User: What is the target?

Expert: It is NusB from Alphaproteobacteria, a transcription antitermination protein. The sequence used may represent just one domain of it.

User: Here are the sequences.

Target: MLKAKKTKRPSSDNRSAARLLAVQALYQISLTQKKYEYVLKEFVAFRIEKRKVDVKLFKMILVGVSKDGKNIDKKISALIKDDWNMGRIEPVVLSILRSGIFELGEQKDSLKKVIINEYINIAHSFFNGKEPAFINAILDKVTKEKKA

Starting minibinder, 67 residues: MLEILNEIVEEVLEKEGSRKELARKFLRKLREYEKKYGLDEFTKKEIKRVFEVLFGFDFEEFKKEVQ

Predicted structure:
Amino acid sequence: MLKAKKTKRPSSDNRSAARLLAVQALYQISLTQKKYEYVLKEFVAFRIEKRKVDVKLFKMILVGVSKDGKNIDKKISALIKDDWNMGRIEPVVLSILRSGIFELGEQKDSLKKVIINEYINIAHSFFNGKEPAFINAILDKVTKEKKA
Amino acid sequence: MLEILNEIVEEVLEKEGSRKELARKFLRKLREYEKKYGLDEFTKKEIKRVFEVLFGFDFEEFKKEVQ
Repeated sequence: MLKAKKTKRPSSDNRSAARLLAVQALYQISLTQKKYEYVLKEFVAFRIEKRKVDVKLFKMILVGVSKDGKNIDKKISALIKDDWNMGRIEPVVLSILRSGIFELGEQKDSLKKVIINEYINIAHSFFNGKEPAFINAILDKVTKEKKA
Repeated sequence: MLEILNEIVEEVLEKEGSRKELARKFLRKLREYEKKYGLDEFTKKEIKRVFEVLFGFDFEEFKKEVQ
């Protein structure tokens, strides 16, 4: 990933880096089954290196998803409808969905489209198929659930 | 074949290290497993994805740079 980035986010690049880092950490947790506290310490101590990263945002997403994972996964399961289960979702896609859903729950409505676009850009860095569109559809539905 | 991927990941991530150090270790272990067992195209594709997501490097470009 040539930094997988075609660079379109000048003033918020450290927040974009934080989101990518959170997706990567969650993915590593899914592969290794290690406690998120251990992975958090490893990433902060060794993986960021000299890159500019919004560490506060990274920690917020990683910790938030790790603590609220059951509720987040229930939302995903409900939105992917009948005949699907979580085990059929590609693990990277799942990490992106979990991060996106958590952050959308934390942010003002005016920022939600920006946040969705950030996670779609992450998806495009890893997939050339239908995965970005799938993620977009799920995250968009999440923003619309609170119509009351 | 996915068990091979899990073994590589566990061995590589056993100890902390920089992205480049871990990525180099991953490629070294991949080469060892490839030589010993052979890997089909599906397994190679999954390994490429795992590498790129874990470390954030392009798999083919990183291989060229360390060779």

Where does the binder sit?

Expert: It lies across a mostly helical surface. Hydrophobic target residues there include Y27, L31, F46, V92, F126 and F127, alongside polar Q24, Q28, T32 and Y38 and charged K34, E42, R47, E49, R51 and E90. The binder reaches them with three helices and the loop after helix 1. All the structures and effects discussed here are computed predictions, judged at the interface, rather than measurements.

User: What does L13F do to the binder?

Expert: It is predicted to be beneficial. In helix 1, L13 packs against target Q28 and makes a backbone hydrogen bond with target K34. Phenylalanine keeps both and also reaches target T32, probably because its broad ring covers more surface. This variant becomes the working design.

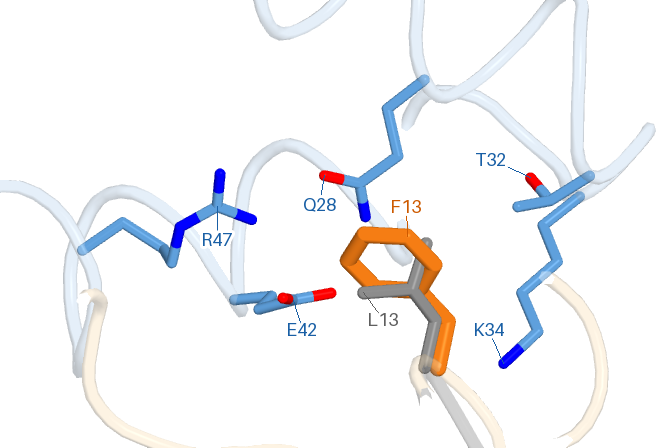
L13F near target Q28, T32 and K34, with the old side chain gray, the new one orange and target residues blue. Each close-up shows one of several predicted models, with close polar atoms joined by dashes; the discussion ignores those that don't recur across predictions.

User: And L22W?

Expert: That is expected to hurt badly, so L22 stays. This helix 2 leucine rests against target R47, whereas tryptophan yields no reliable binding pose. The indole may be too bulky for the space.

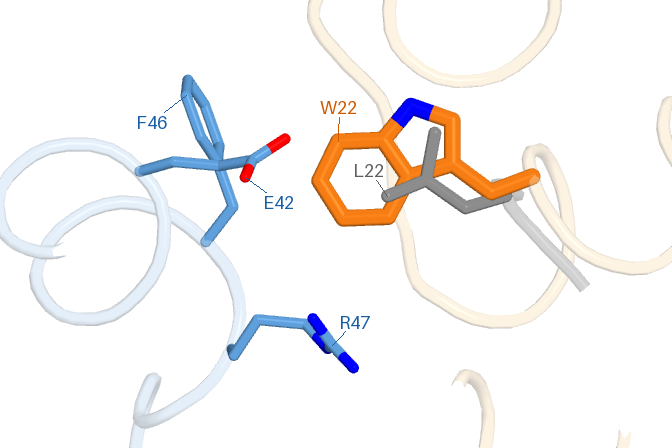
L22W with target E42, F46 and R47.

User: What about F13Y+E14Y+V50I?

Expert: The combination is predicted to be strongly deleterious and is dropped. In the working design, F13 meets target Q28 and T32, loop residue E14 grazes target K34 and Y38, and V50 in helix 3 lies against target Y27. Each replacement adds bulk, but the variant cannot be docked with confidence, and no single one can be blamed.

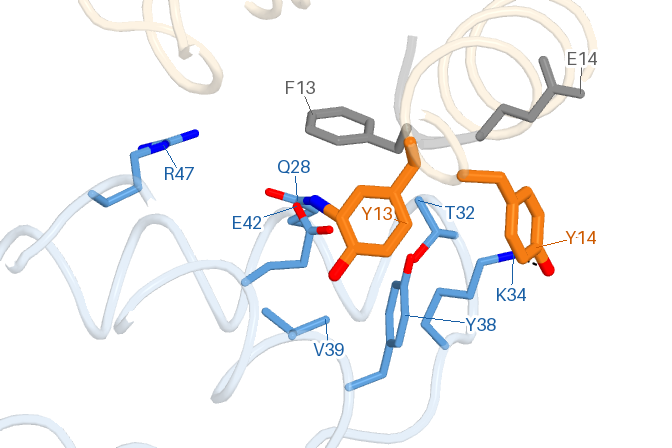
F13Y and E14Y with target Q28, T32, K34 and Y38.

User: How does F13M fare?

Expert: It is predicted to destabilize the complex greatly, and F13 stays. Methionine retains the same target partners, Q28, T32 and K34, and binder R49 even gains packing on target V92. The contacts do not explain the loss, though a flexible chain may fit less snugly than a rigid ring.

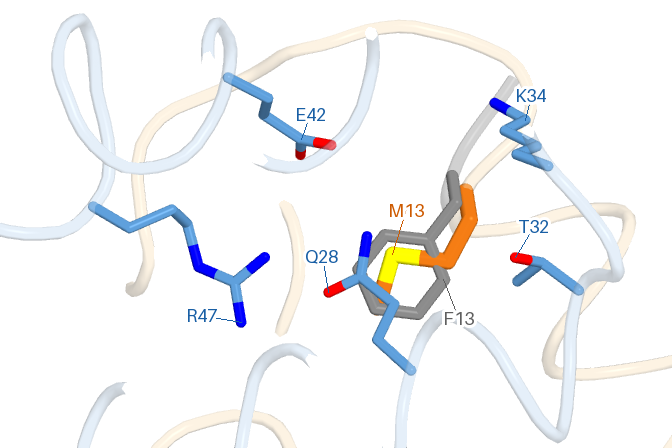
F13M with target Q28, T32 and K34.

User: What happens with L54Y?

Expert: It is expected to hurt, so leucine is retained. From helix 3, L54 nestles against target Y27, Q28 and L31 and has a backbone hydrogen bond with target R47. Tyrosine keeps that bond, adds one with target Q28 and reaches T32, but gives up Y27 and L31.

The whole binder shifts: its F13 trades target Q28 for L31, its E16 loses target E42 and a hydrogen bond to Y38, and its R19 approaches the similarly positive target R47. The larger ring seems to disturb the fit more than its new contacts can repay.

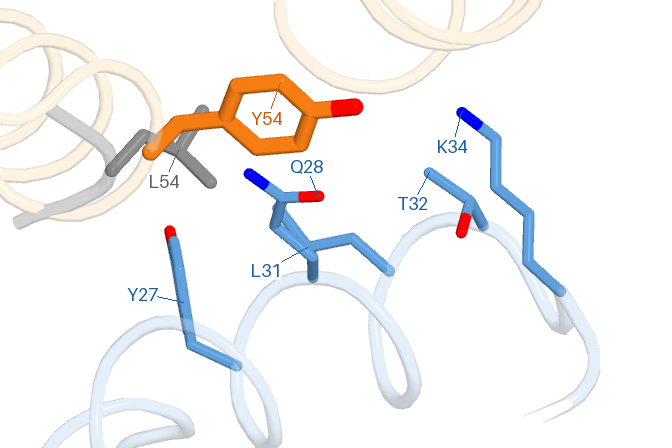
L54Y with target Y27, Q28, L31 and T32.

User: And L22E?

Expert: A strongly deleterious effect is predicted, and the working design is unchanged. Glutamate might look like a partner for target R47, but it loses leucine's packing there and sits near the negative target E42. Binder E16 also loses its hydrogen bond to target Y38, and binder R19 its packing on target R51. Lost packing and repulsion plausibly outweigh a new hydrogen bond from binder R49 to the backbone of target F126.

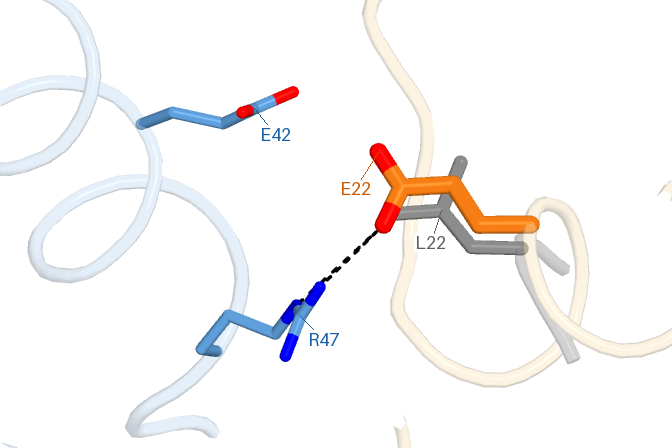
L22E with target E42 and R47.

User: What does F13L+R49I+V53T do?

Expert: It is expected to hurt severely and is set aside. Besides undoing F13, it removes the salt bridge from binder R49, in helix 3, to target E90. It also puts a hydroxyl at binder position 53, where valine fits against target Y27, V92 and F126. Polarity could be costly in that hydrophobic patch, but no trustworthy pose emerges and the three effects cannot be separated.

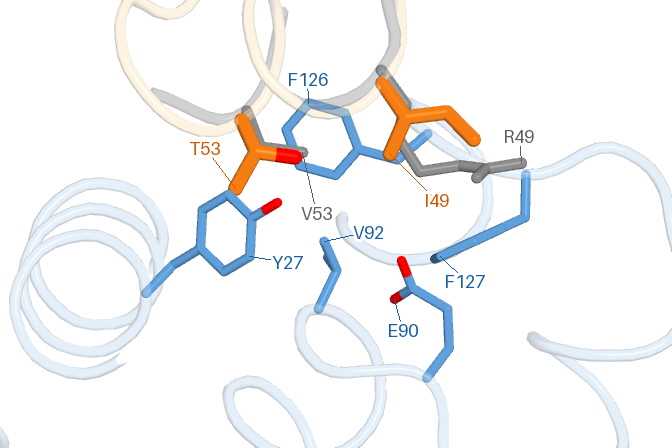
V53T and R49I, laid onto the working design's pose, with target Y27, E90, V92, F126 and F127.

User: What about R49M?

Expert: This is predicted to be neutral, so arginine stays for now. Methionine preserves the packing on target F127 but cannot form the salt bridge with target E90. Meanwhile, binder E46 is no longer close to that like charge. Either the bridge contributes little or the relieved repulsion offsets its loss.

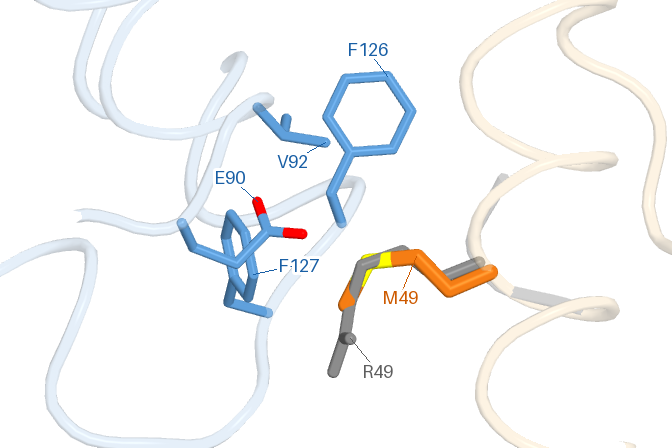
R49M with target E90, V92, F126 and F127.

User: And F13L+R19K+L54F?

Expert: Together they are predicted to destabilize the complex sharply, and none is kept. In helix 2, binder R19 forms a salt bridge with target E49 and lies against target R51 despite their shared charge. Lysine shortens that side chain, while position 13 loses its ring and position 54 gains one. Crowding at 54 would echo L54Y, but without a dependable pose the cause remains open.

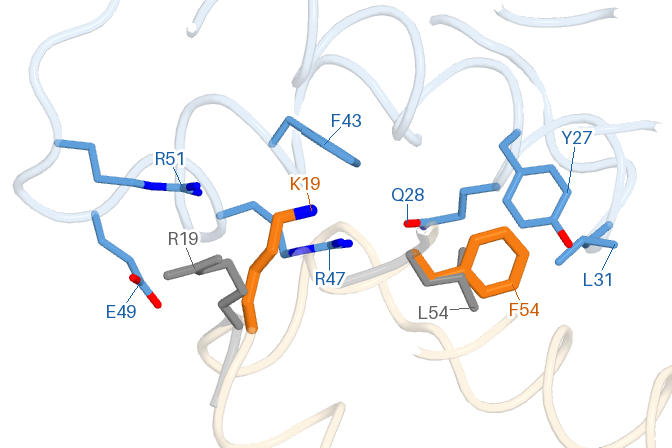
L54F and R19K, laid onto the working design's pose, with target Y27, Q28, L31, R47, E49 and R51.

User: How about L54K?

Expert: Lysine is expected to hurt a great deal, so L54 remains. No convincing complex is modelled. Leucine's contacts with target Y27 and L31 suggest a hydrophobic spot where a charge would be expensive to bury.

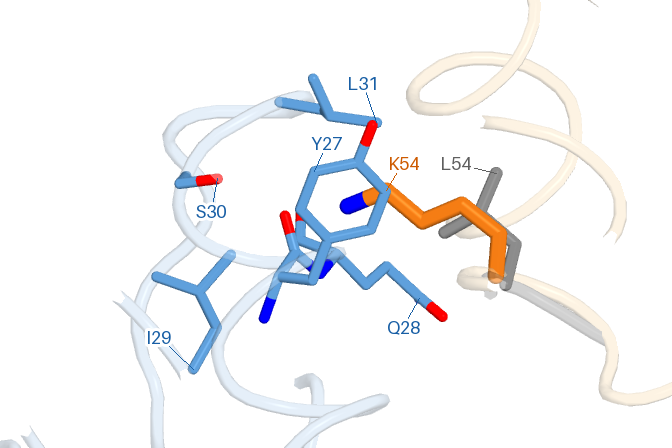
L54K, laid onto the working design's pose, with target Y27, Q28 and L31.

User: What does F13I do?

Expert: It is predicted to be highly deleterious, leaving F13 in place. With isoleucine instead of the ring against target Q28 and T32, the binder's placement becomes uncertain. Since the starting leucine does dock, shape probably matters beyond hydrophobicity, and isoleucine's branch beside the backbone may fit poorly.

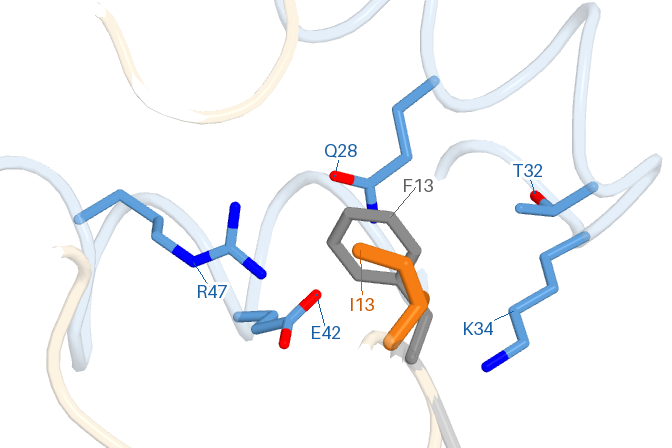
F13I with target Q28, T32 and K34.

User: And E14L+E16F+F55H?

Expert: This variant is expected to hurt considerably and is discarded. Binder E14 only brushes the target, as does F55 in helix 3, near target Q24 and R47. Loop residue E16 does more, hydrogen bonding to target Y38 and packing against Y38, E42 and F46. The variant has no reliable pose, so the contacts cannot show which replacement is responsible.

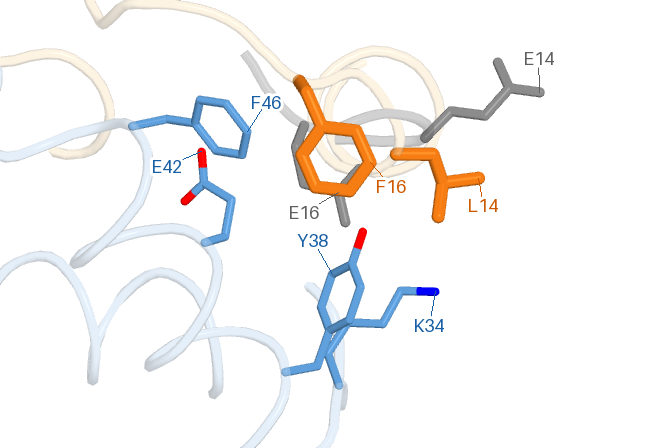
E16F and E14L with target K34, Y38, E42 and F46.

User: What happens with E16P?

Expert: Proline is predicted to stabilize the complex. It gives up target Y38, hydrogen bond included, while still packing on target E42 and F46. Removing a negative charge beside E42 and stiffening the loop are both plausible reasons. The working design now carries L13F+E16P.

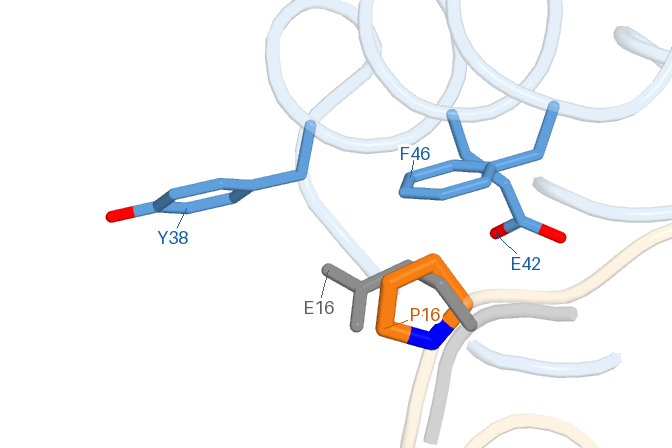
E16P with target Y38, E42 and F46.

User: What about E10R+R49F+E52L?

Expert: The set is expected to help, and all three join the working design. By this stage binder R49 only packs on target F127, whereas phenylalanine covers V92, F126 and F127. Nearby in helix 3, E52 scarcely reaches target F126, but leucine settles against it. Position 10 in helix 1 has no consistent target contact either way. Fuller hydrophobic coverage is the likely explanation, though no replacement is isolated.

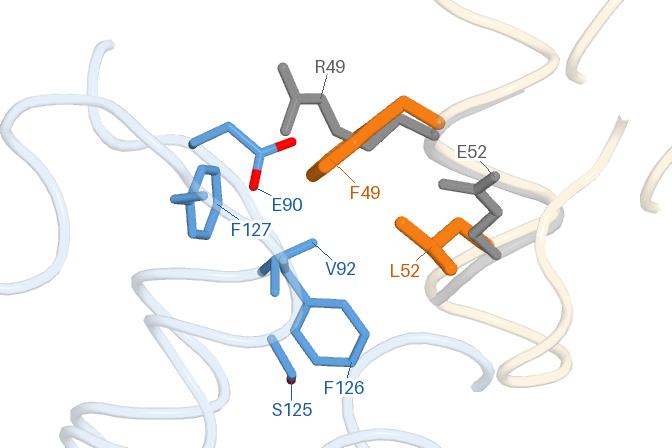
R49F and E52L with target V92, F126 and F127.

User: And N6L?

Expert: It is predicted to be neutral and is not adopted. In helix 1, N6 has no steady target partner, and leucine only skims target L31, apparently too lightly to matter.

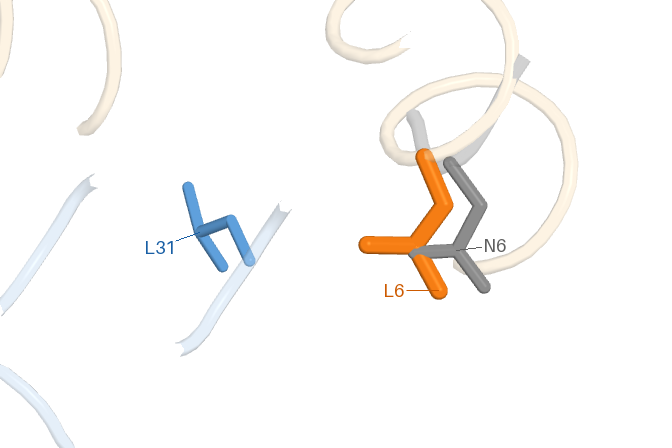
N6L with target L31.

User: What does G17L+T43Q+G56N do?

Expert: Little change is expected, so the working design stands. Binder loop position 17 grazes target F46 and R47 with either residue, and position 43 in helix 3 has no lasting contact. In another loop, G56 brushes target Q24, and asparagine adds only faint contact with target L20 and F126.

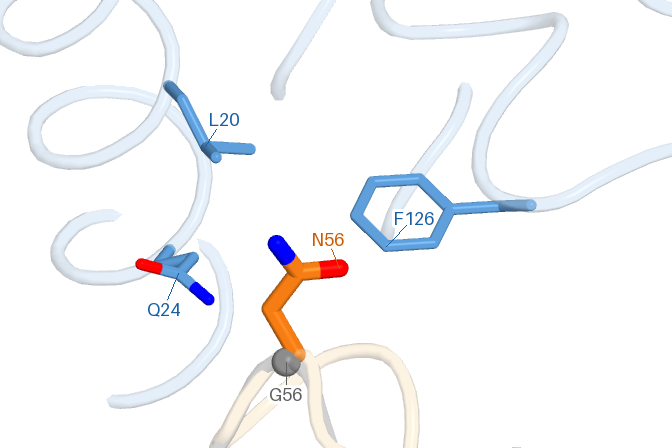
G56N with target L20, Q24 and F126.

User: Which design is best overall?

Expert: The one carrying E10R+L13F+E16P+R49F+E52L. Its interface is modelled with confidence, and it is predicted to be far more favorable than the start.

Final binder: MLEILNEIVREVFEKPGSRKELARKFLRKLREYEKKYGLDEFTKKEIKFVFLVLFGFDFEEFKKEVQ

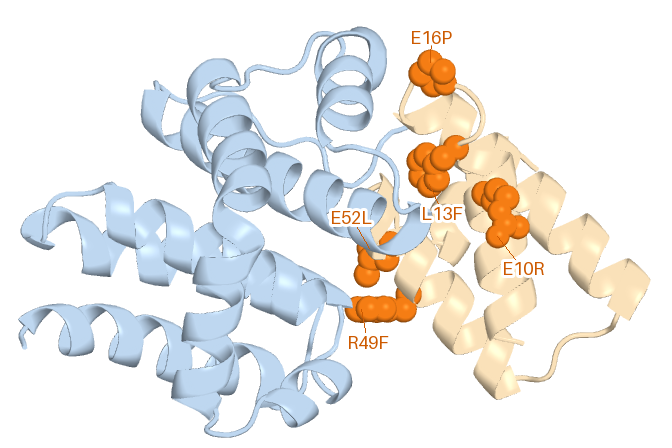
The final complex, with the target pale blue, the binder pale orange and side chains that differ from the start as orange spheres.

User: What does this target want from a binder?

Expert: The predictions favor closely fitted hydrophobic side chains. On helix 1, that means V9 against target L31 and phenylalanine at 13 against target Q28 and T32, followed by proline at 16 against target E42 and F46. On helix 2, they favor leucine at 22 against target R47, while binder S18 and R19 meet target E49 and R51.

On helix 3, F49, L52 and V53 together cover target V92, F126 and F127, and L54 fits against target Y27, Q28 and L31. Backbone hydrogen bonds link binder positions 13, 53 and 54 to target K34, Q24 and R47, respectively, while the side-chain bonds to target Y38 and E90 appear dispensable.

The predictions argue against methionine or isoleucine at binder position 13, tryptophan or glutamate at 22, and tyrosine or lysine at 54. Replacements that merely brush the edge of the site are expected to add little.